# Tuning an antibody against Rev-erbα

The target is part of nuclear receptor subfamily 1 group D member 1 (Rev-erbα): MKTSKSSAPGMTKSHSGVTKFSGMVLLCKVCGDVASGFHYGVHACEGCKGFFRRSIQQNIQYKKCLKNENCSIMRMNRNRCQQCRFKKCLSVGMSRDGIFLV

The starting binder is an antibody Fv: VH: EVQLQQSGTVLARPGASVKMSCKASGYTLTNYLMHWVKQRPGQGLEWIGTILLRYNYLSYNQKFKGKAKLTAVTSASTAYMEVSSLTNEDSAVYYCTRGKLGYGFAMEYWGQGTSVTVSS VL: DVLMTQTPLSLPVSLGDQASISCRSSQSLLDSNGDTFLEWYLQKPGQSPKLLIYKVSNRESGVPDRFSGSGSGTDFTLKISRVEAEDLGVYYCFQHEYAPTFGGGTKLEIK

Backbone model:
Amino acid sequence: MKTSKSSAPGMTKSHSGVTKFSGMVLLCKVCGDVASGFHYGVHACEGCKGFFRRSIQQNIQYKKCLKNENCSIMRMNRNRCQQCRFKKCLSVGMSRDGIFLV
Amino acid sequence: EVQLQQSGTVLARPGASVKMSCKASGYTLTNYLMHWVKQRPGQGLEWIGTILLRYNYLSYNQKFKGKAKLTAVTSASTAYMEVSSLTNEDSAVYYCTRGKLGYGFAMEYWGQGTSVTVSS
Amino acid sequence: DVLMTQTPLSLPVSLGDQASISCRSSQSLLDSNGDTFLEWYLQKPGQSPKLLIYKVSNRESGVPDRFSGSGSGTDFTLKISRVEAEDLGVYYCFQHEYAPTFGGGTKLEIK
Repeated sequence: MKTSKSSAPGMTKSHSGVTKFSGMVLLCKVCGDVASGFHYGVHACEGCKGFFRRSIQQNIQYKKCLKNENCSIMRMNRNRCQQCRFKKCLSVGMSRDGIFLV
Repeated sequence: EVQLQQSGTVLARPGASVKMSCKASGYTLTNYLMHWVKQRPGQGLEWIGTILLRYNYLSYNQKFKGKAKLTAVTSASTAYMEVSSLTNEDSAVYYCTRGKLGYGFAMEYWGQGTSVTVSS
Repeated sequence: DVLMTQTPLSLPVSLGDQASISCRSSQSLLDSNGDTFLEWYLQKPGQSPKLLIYKVSNRESGVPDRFSGSGSGTDFTLKISRVEAEDLGVYYCFQHEYAPTFGGGTKLEIK
């Protein structure tokens, strides 16, 4: 009958403590998957973290886009085009040297 | 202060090539996205392509693949664009631009433009 | 390619009027990360374009607060609350969620 008022994010009891927001989920700036942390200057998932690291280590030797560099990058399709994924990494500010932190 | 100084006006004949320059000062050329933009007389803006030297990144608008070639010489702090097989459709003002830090496809700084006129 | 349609093509105003410029994209610009990659540029007569607004609504440094951007999905608007002479020129919207494309431009001019 009475709604349980908001549980603090630090764990207060009602499993139903239903608010529209049960908790904050940080999204990967590249693909929109759940972020695992702050990597290369942005919130990113493990997949995009690893992809960016490999891309800068390989001196950008990935396949050219077959779809006119117009690929949407989402969790479900992010591996389909390396060029467009890397463009997105750069577009959102990923950097090895923390250029965006200064 | 950030400045992008572009090379001067070019008059060219059809079939030739032109290589224009964009000298960057006030920042490290290799660390920022640089874009090239075309503006034909009386018409709007068209993105040509983007280069980032730090990661050997190149990206071209499909319409300009094979037509435009983006390069740079780090020691001269200068980017270049070569436009080949010129036709009247290539008569335009060409801009180089530098992306915003952390949001590099927003074009924060612009050169003054290089005017190219192709006539027989 | 994403088509960016601006209306009107020409917008005559008196100084001090409010101006409103529309930009519509052929597909949603909402990114999977929740951002929208849309900018506005002003090209004054005889000058290079200058960045005014990034990510729909954020004013670039030095841009007066009479400029405001809004919108989502496919519909975007730039408003100028009180037009001044220095605001005259051609306004372009720009998206880079996909292969980057500009709108066709809106010329703001005095009646």

Its heavy CDR-H2 and CDR-H3 loops meet a target helix bearing F86, K87, L90 and S91. The light chain reaches that helix too, along with target loops around K29 and N70. Numbering is sequential along each chain, and binder residues are marked heavy or light.

All structures and binding changes here are computed, not measured. Each variant is compared with the parent, the best design so far.

## The target helix and its polar rim

Is heavy L52M/F105Q deleterious to binding?

Result: Yes, it is predicted to be severely so, and the parent stays. In the parent, heavy L52 rests on target L90, and heavy F105 on target K87 and S91. Swapping a ring for a polar amide might weaken that packing, but the variant cannot be placed reliably, and neither mutation can be singled out.

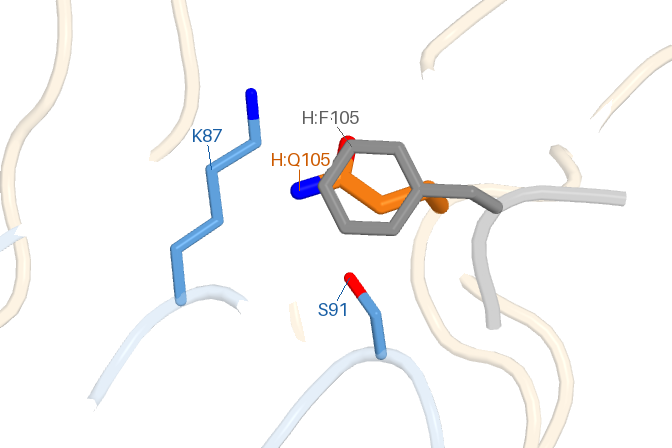
Heavy F105Q by target K87 and S91, with the old side chain gray, the new one orange and the target blue. Dashes in these pictures mark polar contacts in a single prediction; the text goes by what most predictions agree on, which may be fewer bonds.

Suppose heavy S59K and light D31S were introduced. What would happen to binding?

Result: Probably little change, so neither is kept. Heavy K59 turns a hydrogen bond with target E69 into a salt bridge and also reaches target Q83. Light S31 does the reverse, reducing a salt bridge with target K88 to a hydrogen bond. The effects may cancel.

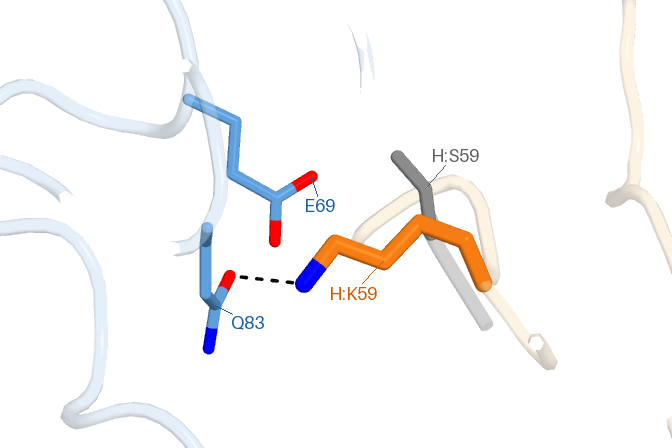
Heavy S59K with target E69 and Q83.

## Around target D97 and K87

Is binding enhanced by heavy N31R/L101I?

Result: Yes, it is predicted to be, and this becomes the parent. Heavy N31 in CDR-H1 has no lasting contact, whereas the long, positive arginine pairs with target D97. Heavy I101 keeps the leucine's contact with target F100 and adds target L101. Either could supply the gain.

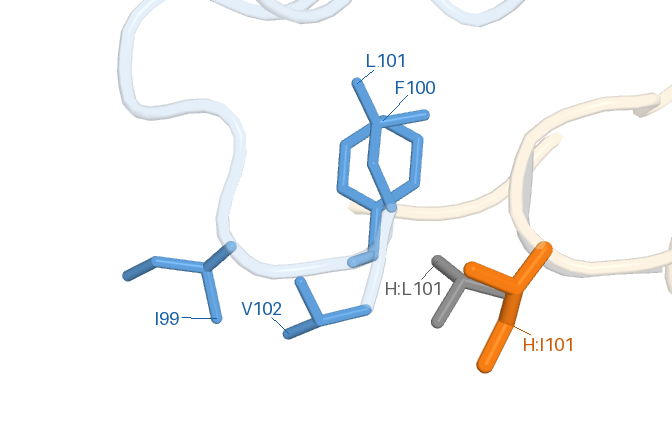
Heavy L101I beside target I99, F100, L101 and V102.

Relative to the parent, would light H96N be expected to raise or lower binding?

Result: Raise it, most likely, and it is carried forward. This CDR-L3 histidine bonds to target K87 through its backbone, while asparagine uses its side chain. A compact amide seems well suited to reaching the lysine. Nearby, heavy Y103 gains a backbone hydrogen bond with target S91, and heavy F105 reaches target L90.

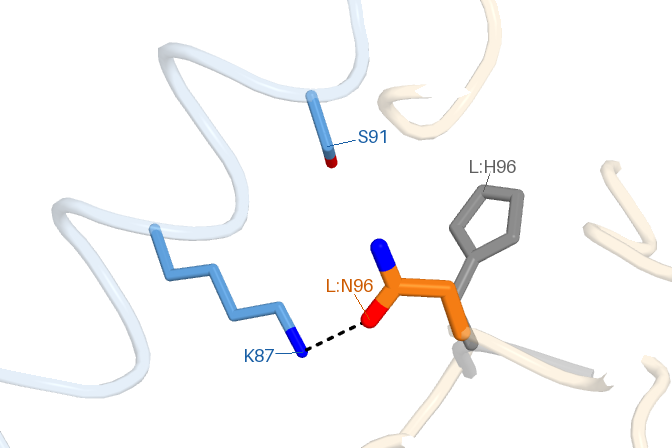
Light H96N near target K87 and S91.

Is heavy R31H with light N96Q deleterious to binding?

Result: No, it is predicted to be neutral, and the parent stands. Heavy H31 gives up the salt bridge to target D97, and the longer light Q96 reverts to a backbone bond with target K87. Neither lost interaction appears indispensable.

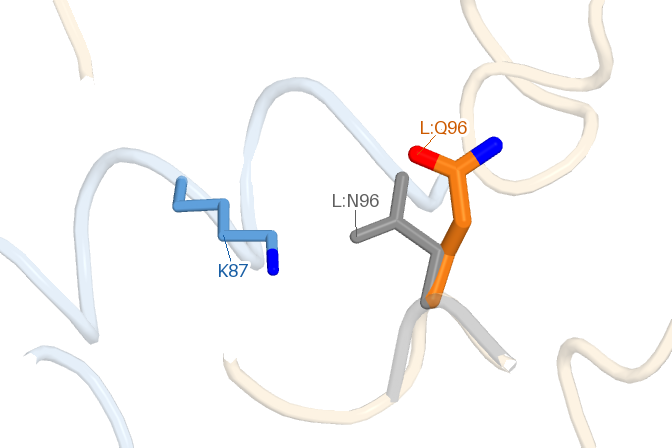
Light N96Q with target K87.

Suppose heavy R31N/Y55F were introduced. How would binding respond?

Result: It would probably weaken, so the pair is dropped. Heavy F55 still lies against target I56, F86 and L90, but has no hydroxyl to bond with the backbone of target R96. Heavy positions 31 and 54 both lose their salt bridges to target D97. These polar losses may add up.

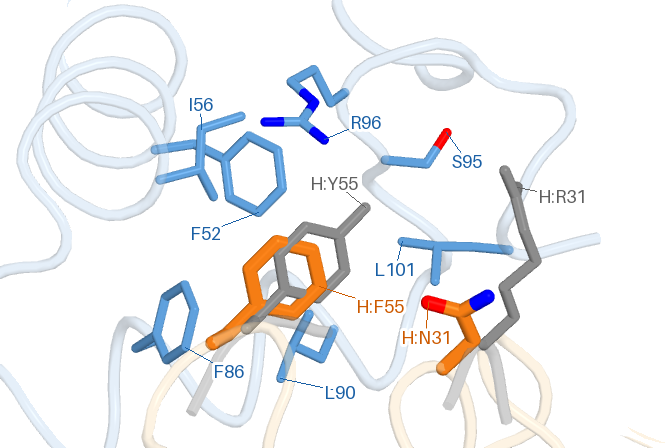
Heavy R31N/Y55F, with target residues including I56, F86, L90 and R96.

Is binding enhanced by heavy L52Q/F105N?

Result: No, predicted binding is essentially unaltered, and the parent remains. Heavy Q52 only grazes target L90, while heavy N105 trades the ring's packing on the helix for a hydrogen bond to the L90 backbone. That bond may compensate. Given how L52M/F105Q fares in an earlier parent, no simple hydrophobicity rule explains these positions.

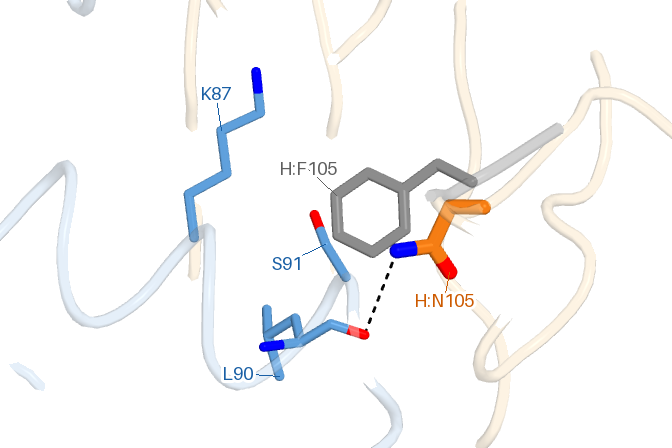
Heavy F105N against target K87, L90 and S91.

Would heavy R31Y with light P100Y be expected to raise or lower binding?

Result: Lower it, most likely, and both are discarded. Heavy Y31 cannot replace the charge pairing with target D97. Light Y100 packs on target K87, which the proline only brushes, but heavy F105 loses that residue and heavy Y103 loses its bond to target S91. The added ring may crowd its neighbours.

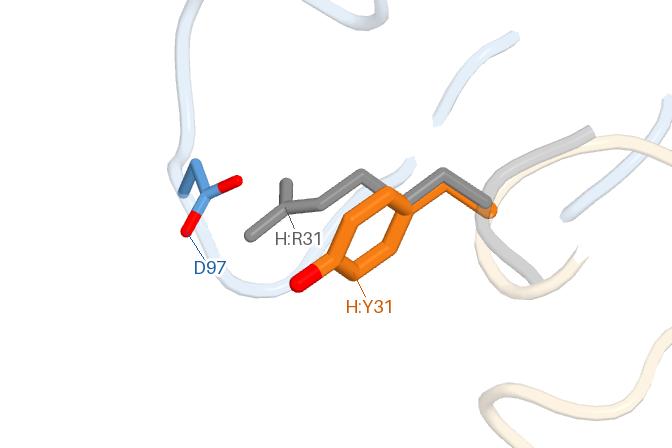
Heavy R31Y and target D97.

## The target loops and the hydrophobic patch

Is light S32A/N33A deleterious to binding?

Result: No, it is predicted to be advantageous, and it becomes the parent. In CDR-L1, light S32 hydrogen bonds to the target backbone at C31 and I73, and light N33 at K29. The alanines give up those bonds: light A32 nestles against target C31 and M74, and light A33 stays against target K29. Polar groups must shed water to bind, so small nonpolar ones may be the better bargain here.

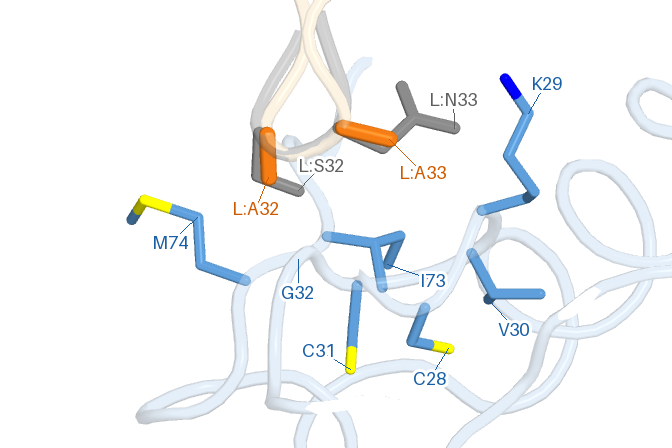
Light S32A/N33A among target residues including K29, C31, I73 and M74.

Suppose light A32F/Y98T were introduced. What would become of binding?

Result: It would probably weaken, and the alanine and tyrosine stay. The bulky light F32 keeps target M74 but loses C31. In CDR-L3, light T98 still engages target N70 and K87, but gives up the tyrosine's packing and hydrogen bond with target S72. Too much bulk at one position or too little reach at the other could be responsible.

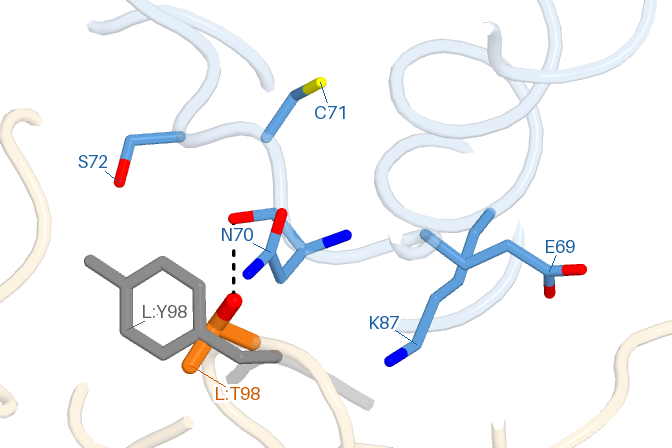
Light Y98T with target E69 through S72, and K87.

Is binding enhanced by heavy R31G/Y55G?

Result: No, it is predicted to stay about the same, and the parent is retained. Heavy G31 loses the salt bridge to target D97. Heavy G55 abandons the hydrophobic patch of target I56, I60, F86 and L90, along with the bond to R96. Heavy N56 and L58 pick up contacts with target N59 and Q83, but the contacts don't explain why this fares better than R31N/Y55F.

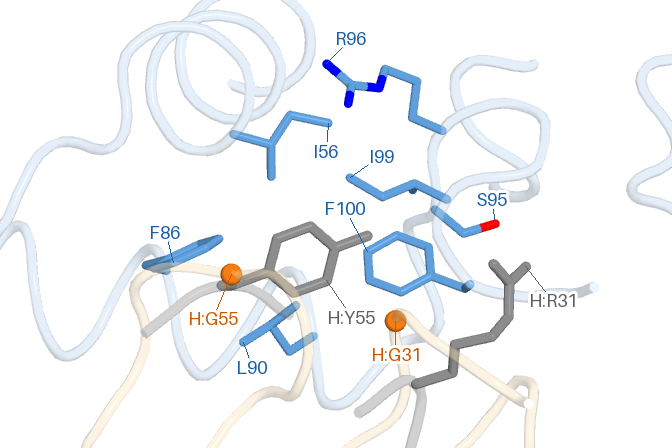
Heavy R31G/Y55G, with target residues including I56, F86, L90, R96 and F100.

Would heavy Y103Q with light D35W be expected to raise or lower binding?

Result: Neither; binding would likely be unchanged, so the parent holds. Heavy position 103 bonds to target S91 backbone to backbone, which glutamine does equally well. Light W35 exchanges a salt bridge with target K29 for a bond to its backbone and packing on K29 and V92, apparently an even trade.

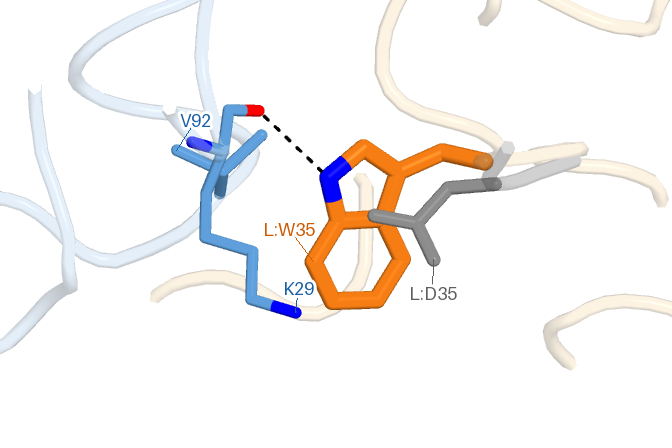
Light D35W with target K29 and V92.

Is light Y98D deleterious to binding?

Result: Yes, predicted binding drops sharply, and the tyrosine stays. Aspartate still touches target N70, but loses target S72 and the backbone bond to target K87. Heavy Y103 and F105 also lose contacts with the helix. A short, charged side chain seems a poor substitute for a ring that spans this loop.

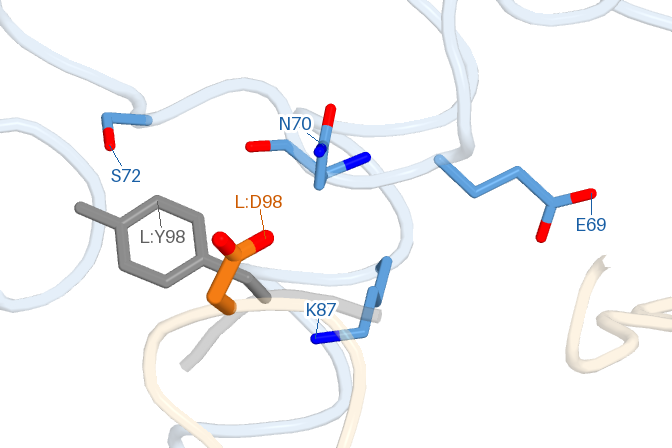
Light Y98D by target E69, N70, S72 and K87.

## The heavy loops on the helix

Suppose heavy G102P/G104P were introduced. What would happen to binding?

Result: It would likely improve, and both prolines are kept. Heavy P102, like the glycine, only skims target L90 through G93. Heavy P104 has no backbone NH to donate, and replaces a backbone hydrogen bond with target S91 by packing on L90 and S91. Heavy Y103 loses its own bond to S91 but meets target V92, while light N96 gains a bond to S91. The prolines may also stiffen CDR-H3 in a shape that fits.

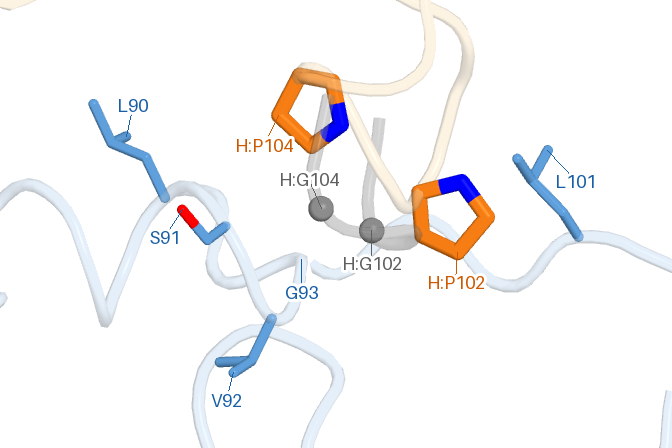
Heavy G102P/G104P along target L90 through G93, and L101.

Is binding enhanced by heavy Y57D/P104I?

Result: No, it is predicted to be greatly diminished, and the parent is kept. In the parent, heavy Y57 covers target F86, K87 and L90, with heavy P104 on L90 and S91. The variant yields no trustworthy binding geometry. A charge on that largely nonpolar surface, the loss of proline's constraint, or both could be the cause.

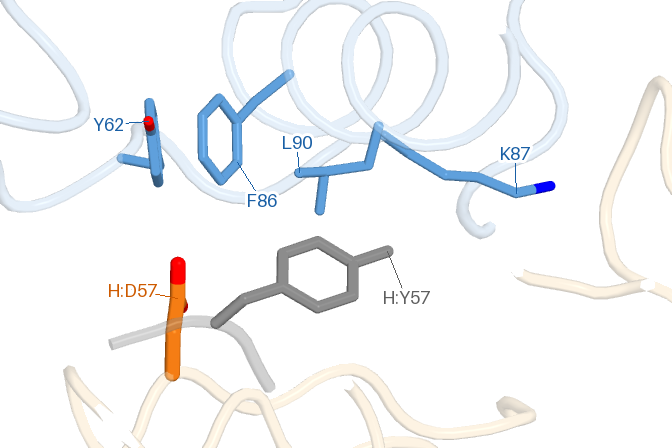
Heavy Y57D, laid onto the parent's pose, with target Y62, F86, K87 and L90.

## What the target wants

The best design carries heavy N31R/L101I/G102P/G104P and light S32A/N33A/H96N. It is predicted to bind far better than the start, with a confidently modelled interface.

Its sequence is: VH: EVQLQQSGTVLARPGASVKMSCKASGYTLTRYLMHWVKQRPGQGLEWIGTILLRYNYLSYNQKFKGKAKLTAVTSASTAYMEVSSLTNEDSAVYYCTRGKIPYPFAMEYWGQGTSVTVSS VL: DVLMTQTPLSLPVSLGDQASISCRSSQSLLDAAGDTFLEWYLQKPGQSPKLLIYKVSNRESGVPDRFSGSGSGTDFTLKISRVEAEDLGVYYCFQNEYAPTFGGGTKLEIK

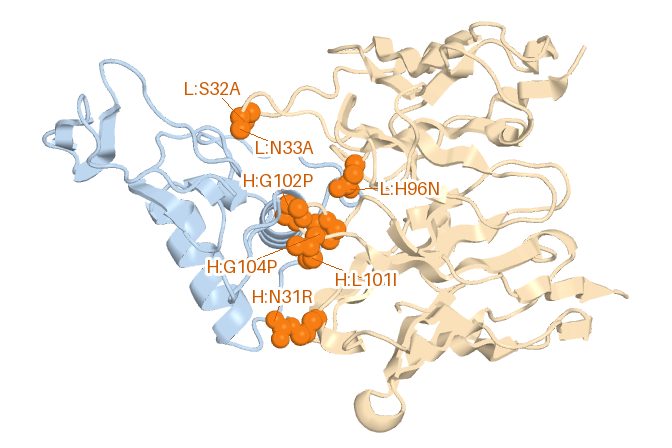
The final complex, with the target pale blue, the binder pale orange and side chains that differ from the start as orange spheres.

The predictions favor nonpolar cover for the target helix from F86 to V92, supplied by heavy Y57 and a CDR-H3 with prolines at 102 and 104. Heavy L52, Y55 and F105 pack there too, though each can be replaced without predicted loss in some combination.

On the light chain, they favor a short amide at 96 for target K87 and S91, tyrosine at 98 across target N70 and S72, and alanines at 32 and 33 against target K29, C31 and M74. The evidence is cleanest for 96 and 98, each changed alone.

Salt bridges look more negotiable: heavy R31 with target D97, light D31 with target K88, and light D35 with target K29 each disappear in a neutral variant. Avoid aspartate at light 98. Be wary, too, of aspartate at heavy 57, isoleucine at heavy 104, bulky rings at light 32 or 100, and heavy L52M/F105Q, though these mutations are only tested in pairs.